The starting design is an 80-residue minibinder that sits against its target, a cysteine-rich domain-containing protein from a Candidatus Bathyarchaeota archaeon, in two main places. Its first helix lies across a largely hydrophobic patch, and its C-terminal strand pairs with a strand near the target's N-terminus.

Target: MDYDFEIIHFPVFLLDLLNKGELKLEKIIKQIVTYHDPCHIGRHMGIYDPPRELLEKLPGIKLVEMDRIRENAWCCGSGGGVKSSFSDLAMFAAKERCDEAMKTGAQALVSTCPFCWRNLNDAIEENNLNLKMYDLVELVWESIK

Starting design: SLLRRYRIFVQISKEAGVDVVPAIDGGGEMTEEEAEEILDYYQEEFPDMSREDLERLFREAFAEDPDGPPPDSVVQRRRQ

Here is the predicted structure of the unmutated complex.
Amino acid sequence: MDYDFEIIHFPVFLLDLLNKGELKLEKIIKQIVTYHDPCHIGRHMGIYDPPRELLEKLPGIKLVEMDRIRENAWCCGSGGGVKSSFSDLAMFAAKERCDEAMKTGAQALVSTCPFCWRNLNDAIEENNLNLKMYDLVELVWESIK
Amino acid sequence: SLLRRYRIFVQISKEAGVDVVPAIDGGGEMTEEEAEEILDYYQEEFPDMSREDLERLFREAFAEDPDGPPPDSVVQRRRQ
């Protein structure tokens, strides 16, 4: 392999691009959102703040926090084989998290993990919840134009 | 589908002038069909890379090790 590679958490990667002026967030997205901390990445690396910093840079986004965030966040029920092995437990955990999100008054739930996104979105659809699910990168792209 | 996420990362990479391959946490959650679809897309976007090299990059991003990279990581190719 002729390439050198670096592995970066994507909110940190995108914040670096913004700070260097290589991306601009110009399009206004007027929406109240809340954020789900993915359970497998947050605690030991301090990776709670970069996704929130990125959300705060999105023009028109208002972030409201759930009751249980950061190290106290409820697991979305995916990852580590839970969803593939214990689907009812995964759905129960995802539904409970979505209920917590709806209590904030947010219109949308945002996360950075694609498997958290899928499990939470499945819970929203299967339970007909009045909540939108976004991957944070989708919002960033919408703001770039 | 997961493909939409990866299309977005490629678009952002082009906008910023960088070469980035998004990480995919395999953690048992991605089907073989999903992985093949994403690899096909990336082969079209990075025609100078061999299929074996693309699969190896995804392998590093598919860290099933608890100490491996999180699923919301990207793999940035450094320019020569």
């Amino acid at each position: 392999m002729d390439y050198d590679f670096e592995i970066i958490h994507f909110p940190v990667f995108l914040l670096d691009l913004l700070n260097k002026g290589e991306l601009k967030l110009e399009k206004i997205i007027k929406q109240i959102v809340t954020y789900h901390d993915p359970c497998h990445i947050g605690r030991h690396m301090g990776i709670y703040d970069p996704p929130r910093e990125l959300l705060e840079k999105l023009p028109g986004i208002k972030l409201v926090e759930m009751d249980r965030i950061r190290e106290n966040a409820w697991c979305c029920g995916s990852g580590g084989g839970v969803k593939s092995s214990f689907s009812d437990l995964a759905m129960f955990a995802a539904k409970e998290r979505c209920d917590e999100a709806m209590k904030t008054g947010a219109q949308a739930l945002v996360s950075t993990c694609p498997f958290c996104w899928r499990n939470l979105n499945d819970a929203i659809e299967e339970n007909n919840l009045n909540l939108k699910m976004y991957d944070l990168v989708e919002l960033v792209w919408e703001s770039i134009k | 589908s997961l493909l939409r996420r990866y299309r977005i990362f490629v678009q952002i990479s082009k906008e910023a002038g960088v070469d980035v391959v998004p990480a995919i946490d395999g953690g048992g959650e991605m089907t073989e069909e999903e992985a093949e679809e994403i690899l096909d897309y990336y082969q079209e976007e990075f025609p100078d890379m061999s299929r074996e090299d693309l699969e190896r990059l995804f392998r590093e991003a598919f860290a099933e090790d608890p100490d491996g990279p999180p699923p919301d990581s990207v793999v940035q190719r450094r320019r020569q």

In the binder's first helix, Ile8, Phe9 and Ile12 cover target Phe10, Val137 and Trp141, while Arg5 forms a salt bridge with target Asp135. Just before the pairing strand, binder Asp72 hydrogen-bonds to target His9 and Thr112.

Every structure and effect here comes from computer modelling of the interface, not from measurement. Each mutant is built on the best binder so far, called the baseline, and compared with it.

What does p.Arg5Lys + p.Val18Ile + p.Asp72Phe + p.Arg78Asn do?

Prediction: It is deleterious, and the binder can no longer be placed reliably. Phenylalanine cannot reproduce the side-chain hydrogen bonds of Asp72, and asparagine lacks the charge that paired Arg78 with target Glu6. Either loss could contribute.

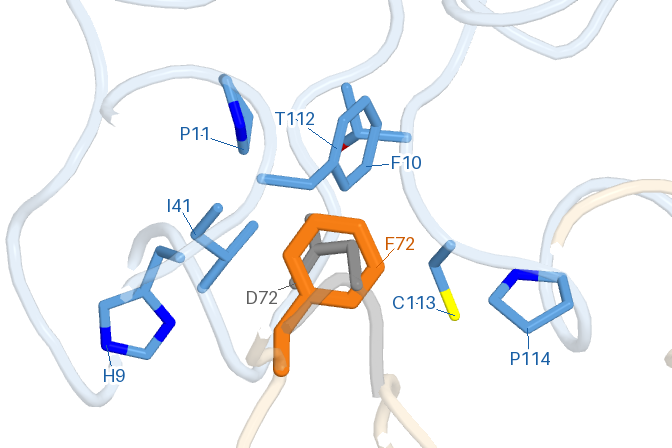
Binder p.Asp72Phe near target His9, Phe10 and Thr112, with the old side chain gray, the new one orange and target residues blue. Throughout, dashed lines are the polar contacts of just the one model drawn; the description keeps to bonds found in a majority of the models.

How does p.Leu57Val + p.Pro71Met + p.Val74Trp + p.Arg77Lys fare?

Prediction: It is tolerated, and the baseline stays. The large Trp74 keeps the strand's backbone bond to target Ile8 and reaches target His9 and Phe10. In the preceding loop, however, Met71 gives up proline's contacts with target Cys113, Pro114 and Phe115. Gains and losses may cancel.

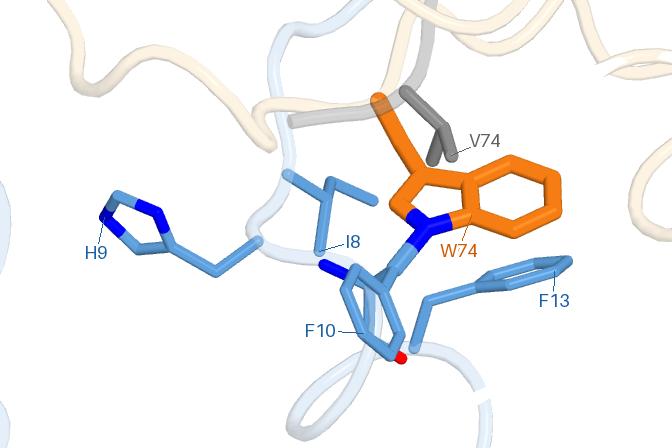
Binder p.Val74Trp beside target Ile8, His9, Phe10 and Phe13.

What about p.Arg5Ser + p.Ala16Gly + p.Asp72His + p.Ser73Leu?

Prediction: This mutant ranks far lower, with no dependable binding pose. Serine cannot replace Arg5's salt bridge, glycine removes the methyl group that touched target Leu17 and Leu23, and histidine may disturb the hydrogen bonds of Asp72. Their effects cannot be separated.

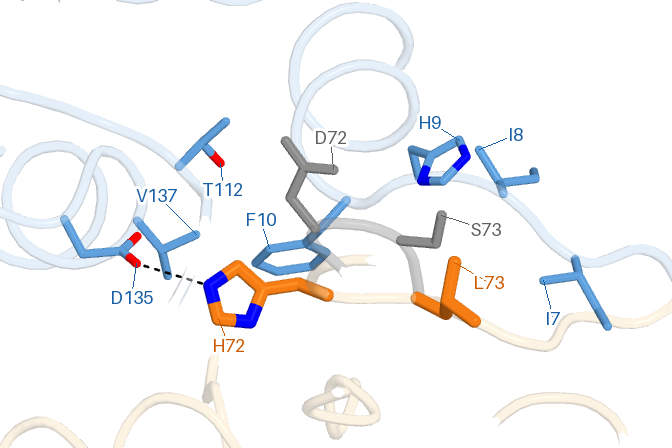
Binder p.Asp72His + p.Ser73Leu near target Ile7, His9, Phe10 and Thr112.

What follows from p.Phe9Met + p.Val18Ile + p.Glu34Gln + p.Arg56His?

Prediction: The combination is neutral and is not kept. Met9 still meets target Phe10 but leaves Val137, and Ile18 rests on target Phe13 as valine did. Gln34 loses the salt bridge to target Arg118, suggesting that this pair is dispensable here.

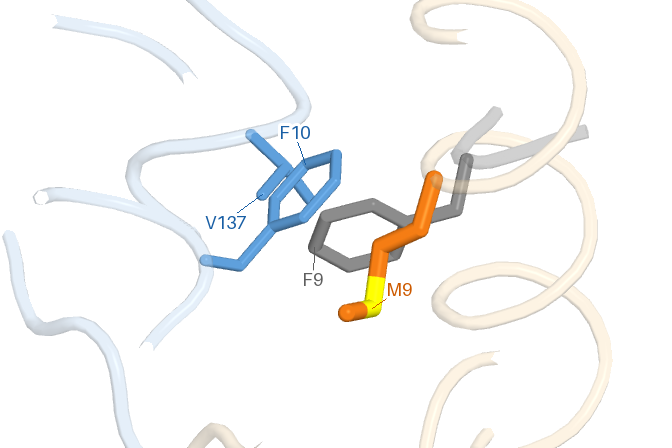
Binder p.Phe9Met with target Phe10 and Val137.

What does p.Phe9Gln do alone?

Prediction: It is advantageous and becomes the baseline. In the first helix, glutamine keeps contact with target Phe10 and loses Val137, while nearby binder Ile12 gains target Val140. A slimmer side chain may let the helix settle differently, although the contacts do not show why the methionine mutant, with similar shifts, gains nothing.

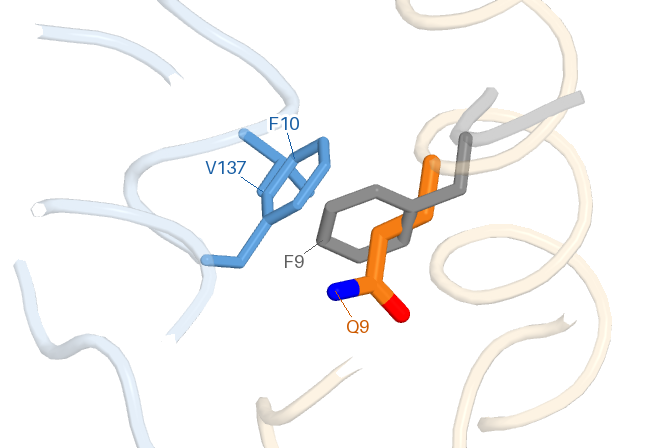
Binder p.Phe9Gln with target Phe10 and Val137.

How does p.Glu15Arg + p.Glu60Ala compare?

Prediction: It ranks about level, so the baseline holds. Arg15, late in the first helix, trades target Leu23 for Trp141 and stays against Ile144. Position 60, in the third helix, has little contact with the target in either form.

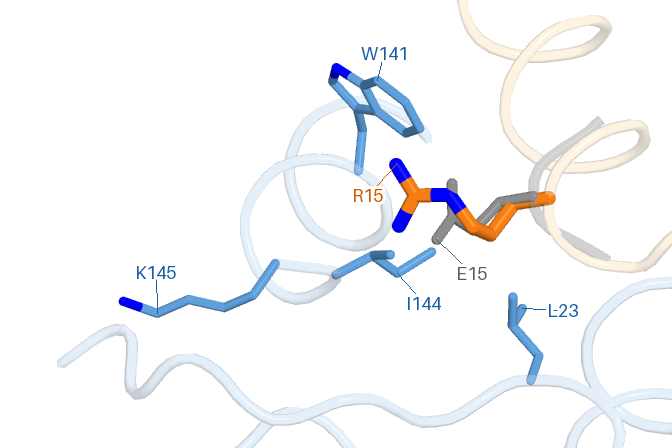
Binder p.Glu15Arg among target Leu23, Trp141 and Ile144.

What is the effect of p.Ser1Gln + p.Val18Ile + p.Gly26Ala + p.Gln76Ile?

Prediction: These substitutions are tolerated but not carried forward. Ile76 preserves the backbone bond to target Glu6 and adds side-chain contact with target Glu6, Ile8 and Phe13, while Gln1 reaches target Trp117. Extra contact does not automatically improve a design.

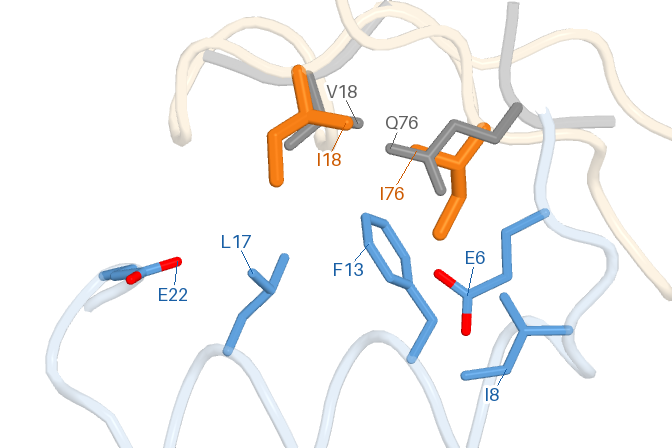
Binder p.Gln76Ile + p.Val18Ile near target Glu6, Ile8, Phe13 and Leu17.

And p.Glu15Arg by itself?

Prediction: The substitution is neutral, leaving the baseline unchanged. The long arginine hydrogen-bonds to the backbone of target Ile144 but no longer touches Leu23, apparently an even exchange.

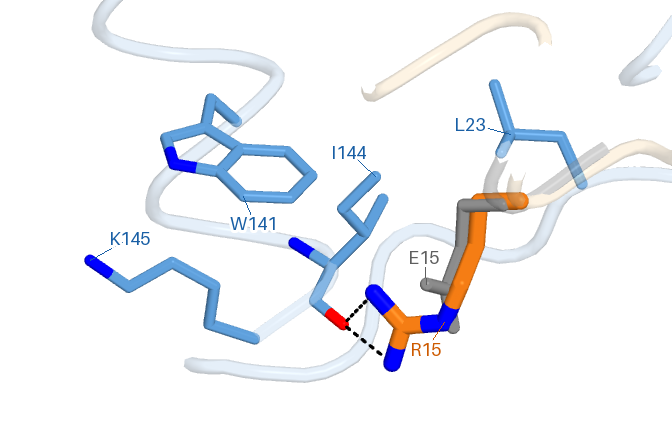
Binder p.Glu15Arg beside target Leu23, Trp141, Ile144 and Lys145.

Where does p.Ser13Glu + p.Arg77Phe land?

Prediction: It ranks lower. Phe77, on the pairing strand, gains contact with target Tyr3 and Phe5, while Glu13 only grazes target Phe10 and Phe13, as serine did. The contacts do not explain the drop, though a charge near those rings could be costly.

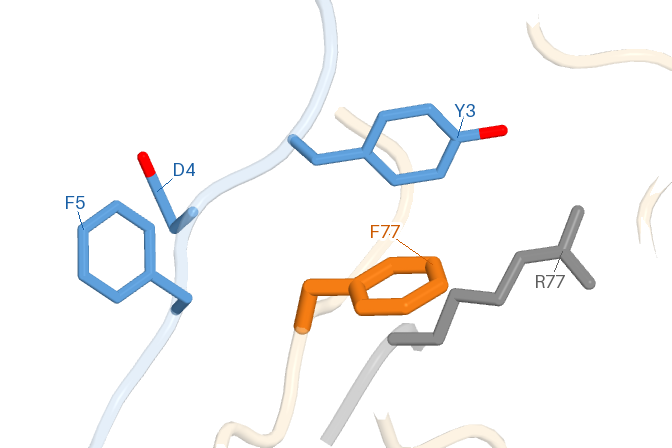
Binder p.Arg77Phe with target Tyr3, Asp4 and Phe5.

What happens with p.Ile12Thr + p.Asp53Asn + p.Arg56Met + p.Ala61Arg?

Prediction: The mutant is strongly damaging, and its placement becomes uncertain. Ile12 had nestled among target Phe10, Val137, Val140, Trp141 and Ile144, whereas the other three residues only skimmed the target. A smaller, polar threonine in that hydrophobic pocket is the likeliest cause, but it is not tested alone.

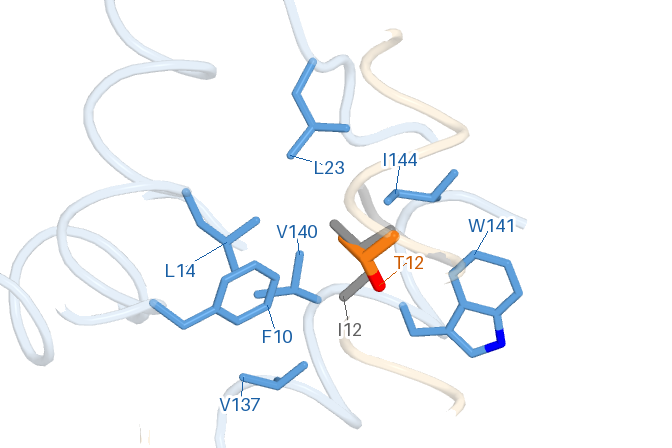
Binder p.Ile12Thr amid target Phe10, Val137, Val140, Trp141 and Ile144.

How does the complex respond to p.Arg5Lys + p.Asp48Asn?

Prediction: The pair is expected to destabilize it. Lys5 retains arginine's salt bridge to target Asp135 and its bond to the backbone of Thr112, and binder residue 48 loses only a faint touch on target Tyr3. Binder Ile8 slips off target Glu138, but no clear cause emerges.

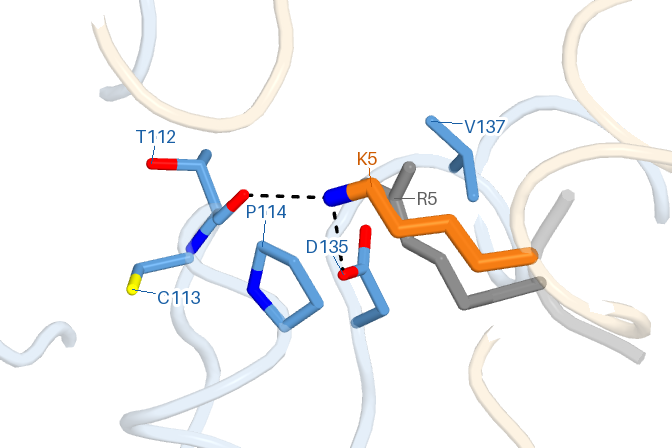
Binder p.Arg5Lys near target Thr112, Pro114 and Asp135.

What about p.Arg5His + p.Gly28Thr?

Prediction: This mutant is beneficial, and both substitutions enter the baseline. His5 stays against target Pro114 and hydrogen-bonds to Asp135, giving up the salt bridge and the bond to Thr112. Binder Thr28 makes no lasting target contact, though it might stiffen its loop. Neither earns sole credit, but a salt bridge at position 5 appears unnecessary.

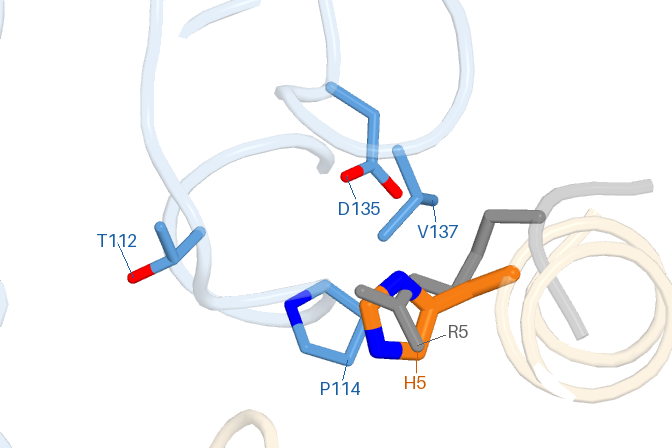
Binder p.Arg5His near target Thr112, Pro114, Asp135 and Val137.

What does p.Arg56Val + p.Ala61Tyr do in the third helix?

Prediction: It is deleterious. Tyr61 leans on target Ile7, and Val56 loses a marginal contact with target Met1. Meanwhile, binder Arg77 stops packing against target Glu6 and Phe13, so the bulky tyrosine may be displacing the pairing strand.

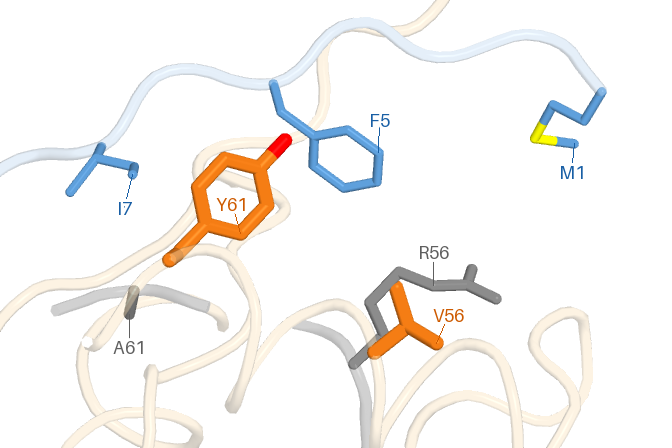
Binder p.Ala61Tyr + p.Arg56Val with target Met1, Phe5 and Ile7.

How does p.Arg77Tyr fare alone?

Prediction: It ranks lower than the baseline. Tyrosine meets target Phe5 but loses arginine's contacts with target Glu6 and Phe13. Backbone bonds from binder positions 77 and 79 to target Glu6 and Asp4 also disappear, suggesting altered strand pairing. Together with the Phe77 mutant, this argues against an aromatic ring here.

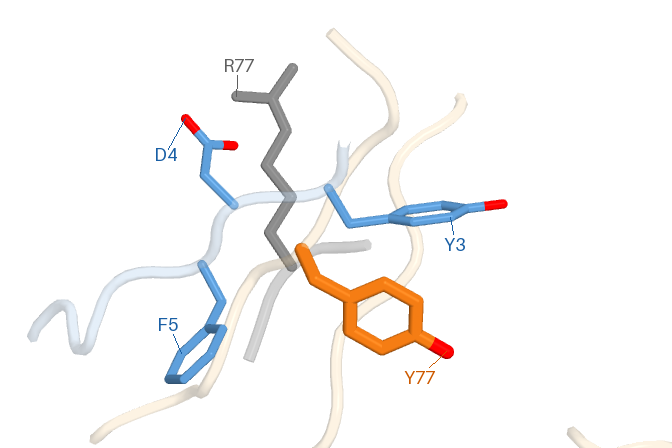
Binder p.Arg77Tyr near target Tyr3, Asp4 and Phe5, with the old binder laid onto the new pose.

What comes of p.Leu2Trp + p.His5Thr + p.Ile12Trp + p.Pro70Asn?

Prediction: The effect is severely damaging, leaving no trustworthy pose to inspect. Leu2 had rested on target Pro114, Phe115 and Arg118, and His5 had bonded to target Asp135. Both are replaced, and tryptophan may also overfill the pocket that held Ile12.

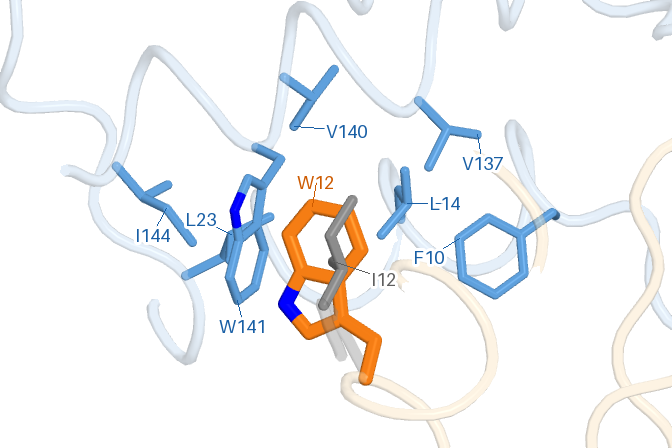
Binder p.Ile12Trp amid target Phe10, Leu14, Val140 and Trp141.

How does p.Glu15Arg + p.Asp65Asn + p.Ser73Thr + p.Gln76Ile compare?

Prediction: It is expected to stabilize the complex and becomes the baseline. Arg15 lies along target Trp141 and bonds to the backbone of Ile144. Ile76, whose branched shape suits a strand, pairs with target Glu6 and covers Ile8 and Phe13. Thr73 loses serine's bonds to target Phe10 and Thr112, and Asn65 only brushes target Ile7. Arg15 and Ile76 appeared earlier in neutral mutants, so the gain may depend on the combination or the changed baseline.

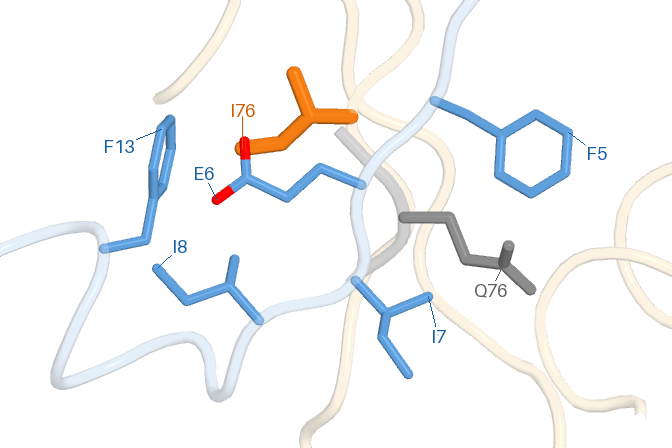
Binder p.Gln76Ile beside target Phe5, Glu6, Ile7, Ile8 and Phe13.

What is the effect of p.Ile8Val + p.Val18Pro + p.Arg56Ser + p.Arg79Met?

Prediction: The mutant ranks far lower. Val8 keeps isoleucine's partners, but Pro18 loses target Phe13 and Met79 loses target Tyr3. Binder Ile12 gains target Leu14 while withdrawing from Leu23, Val140 and Ile144, which suggests that the first helix sits less snugly.

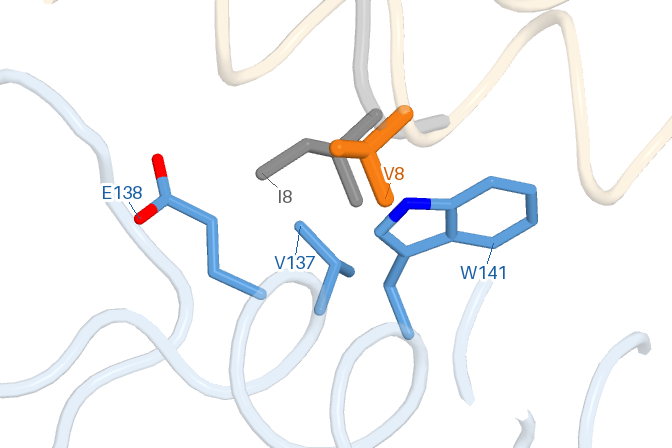
Binder p.Ile8Val against target Val137, Glu138 and Trp141.

The best design overall carries p.Arg5His + p.Phe9Gln + p.Glu15Arg + p.Gly28Thr + p.Asp65Asn + p.Ser73Thr + p.Gln76Ile. It ranks far higher than the start, and its interface is predicted with confidence.

Final design: SLLRHYRIQVQISKRAGVDVVPAIDGGTEMTEEEAEEILDYYQEEFPDMSREDLERLFREAFAENPDGPPPDTVVIRRRQ

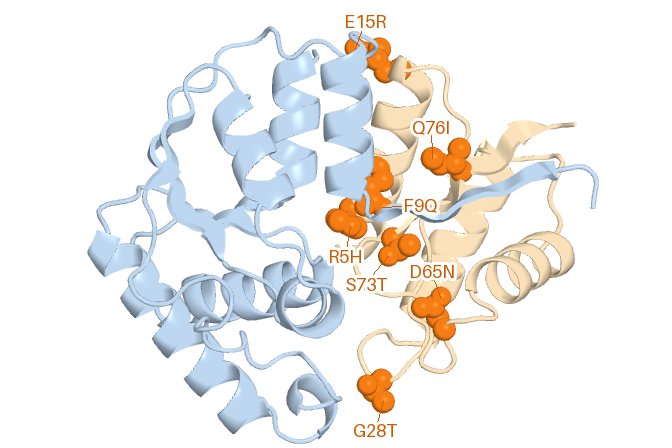
The final complex, with the target pale blue, the binder pale orange and side chains that differ from the start as orange spheres.

The predictions favor a binder that holds this target with both a helix and a paired strand. On the helix, they favor medium-sized hydrophobic side chains at Ile8 and Ile12, facing the patch around target Trp141. Glutamine is preferred to phenylalanine at position 9, the only gain traced to a single substitution. Histidine at 5, bonding to target Asp135, and arginine at 15, reaching target Ile144, are favored as parts of combinations. Just beyond the helix, valine or isoleucine at 18 keeps target Phe13 covered.

Along the strand, the predictions favor backbone pairing with target Asp4, Glu6 and Ile8, accommodate a branched hydrophobic residue at 76, and retain the small, polar Asp72 at the entrance. They disfavor aromatic residues at 77. With less certainty, because these substitutions came in groups, they also disfavor lysine, serine or threonine at 5, polar or oversized residues at 12, proline at 18, and bulky side chains at 61 or 72.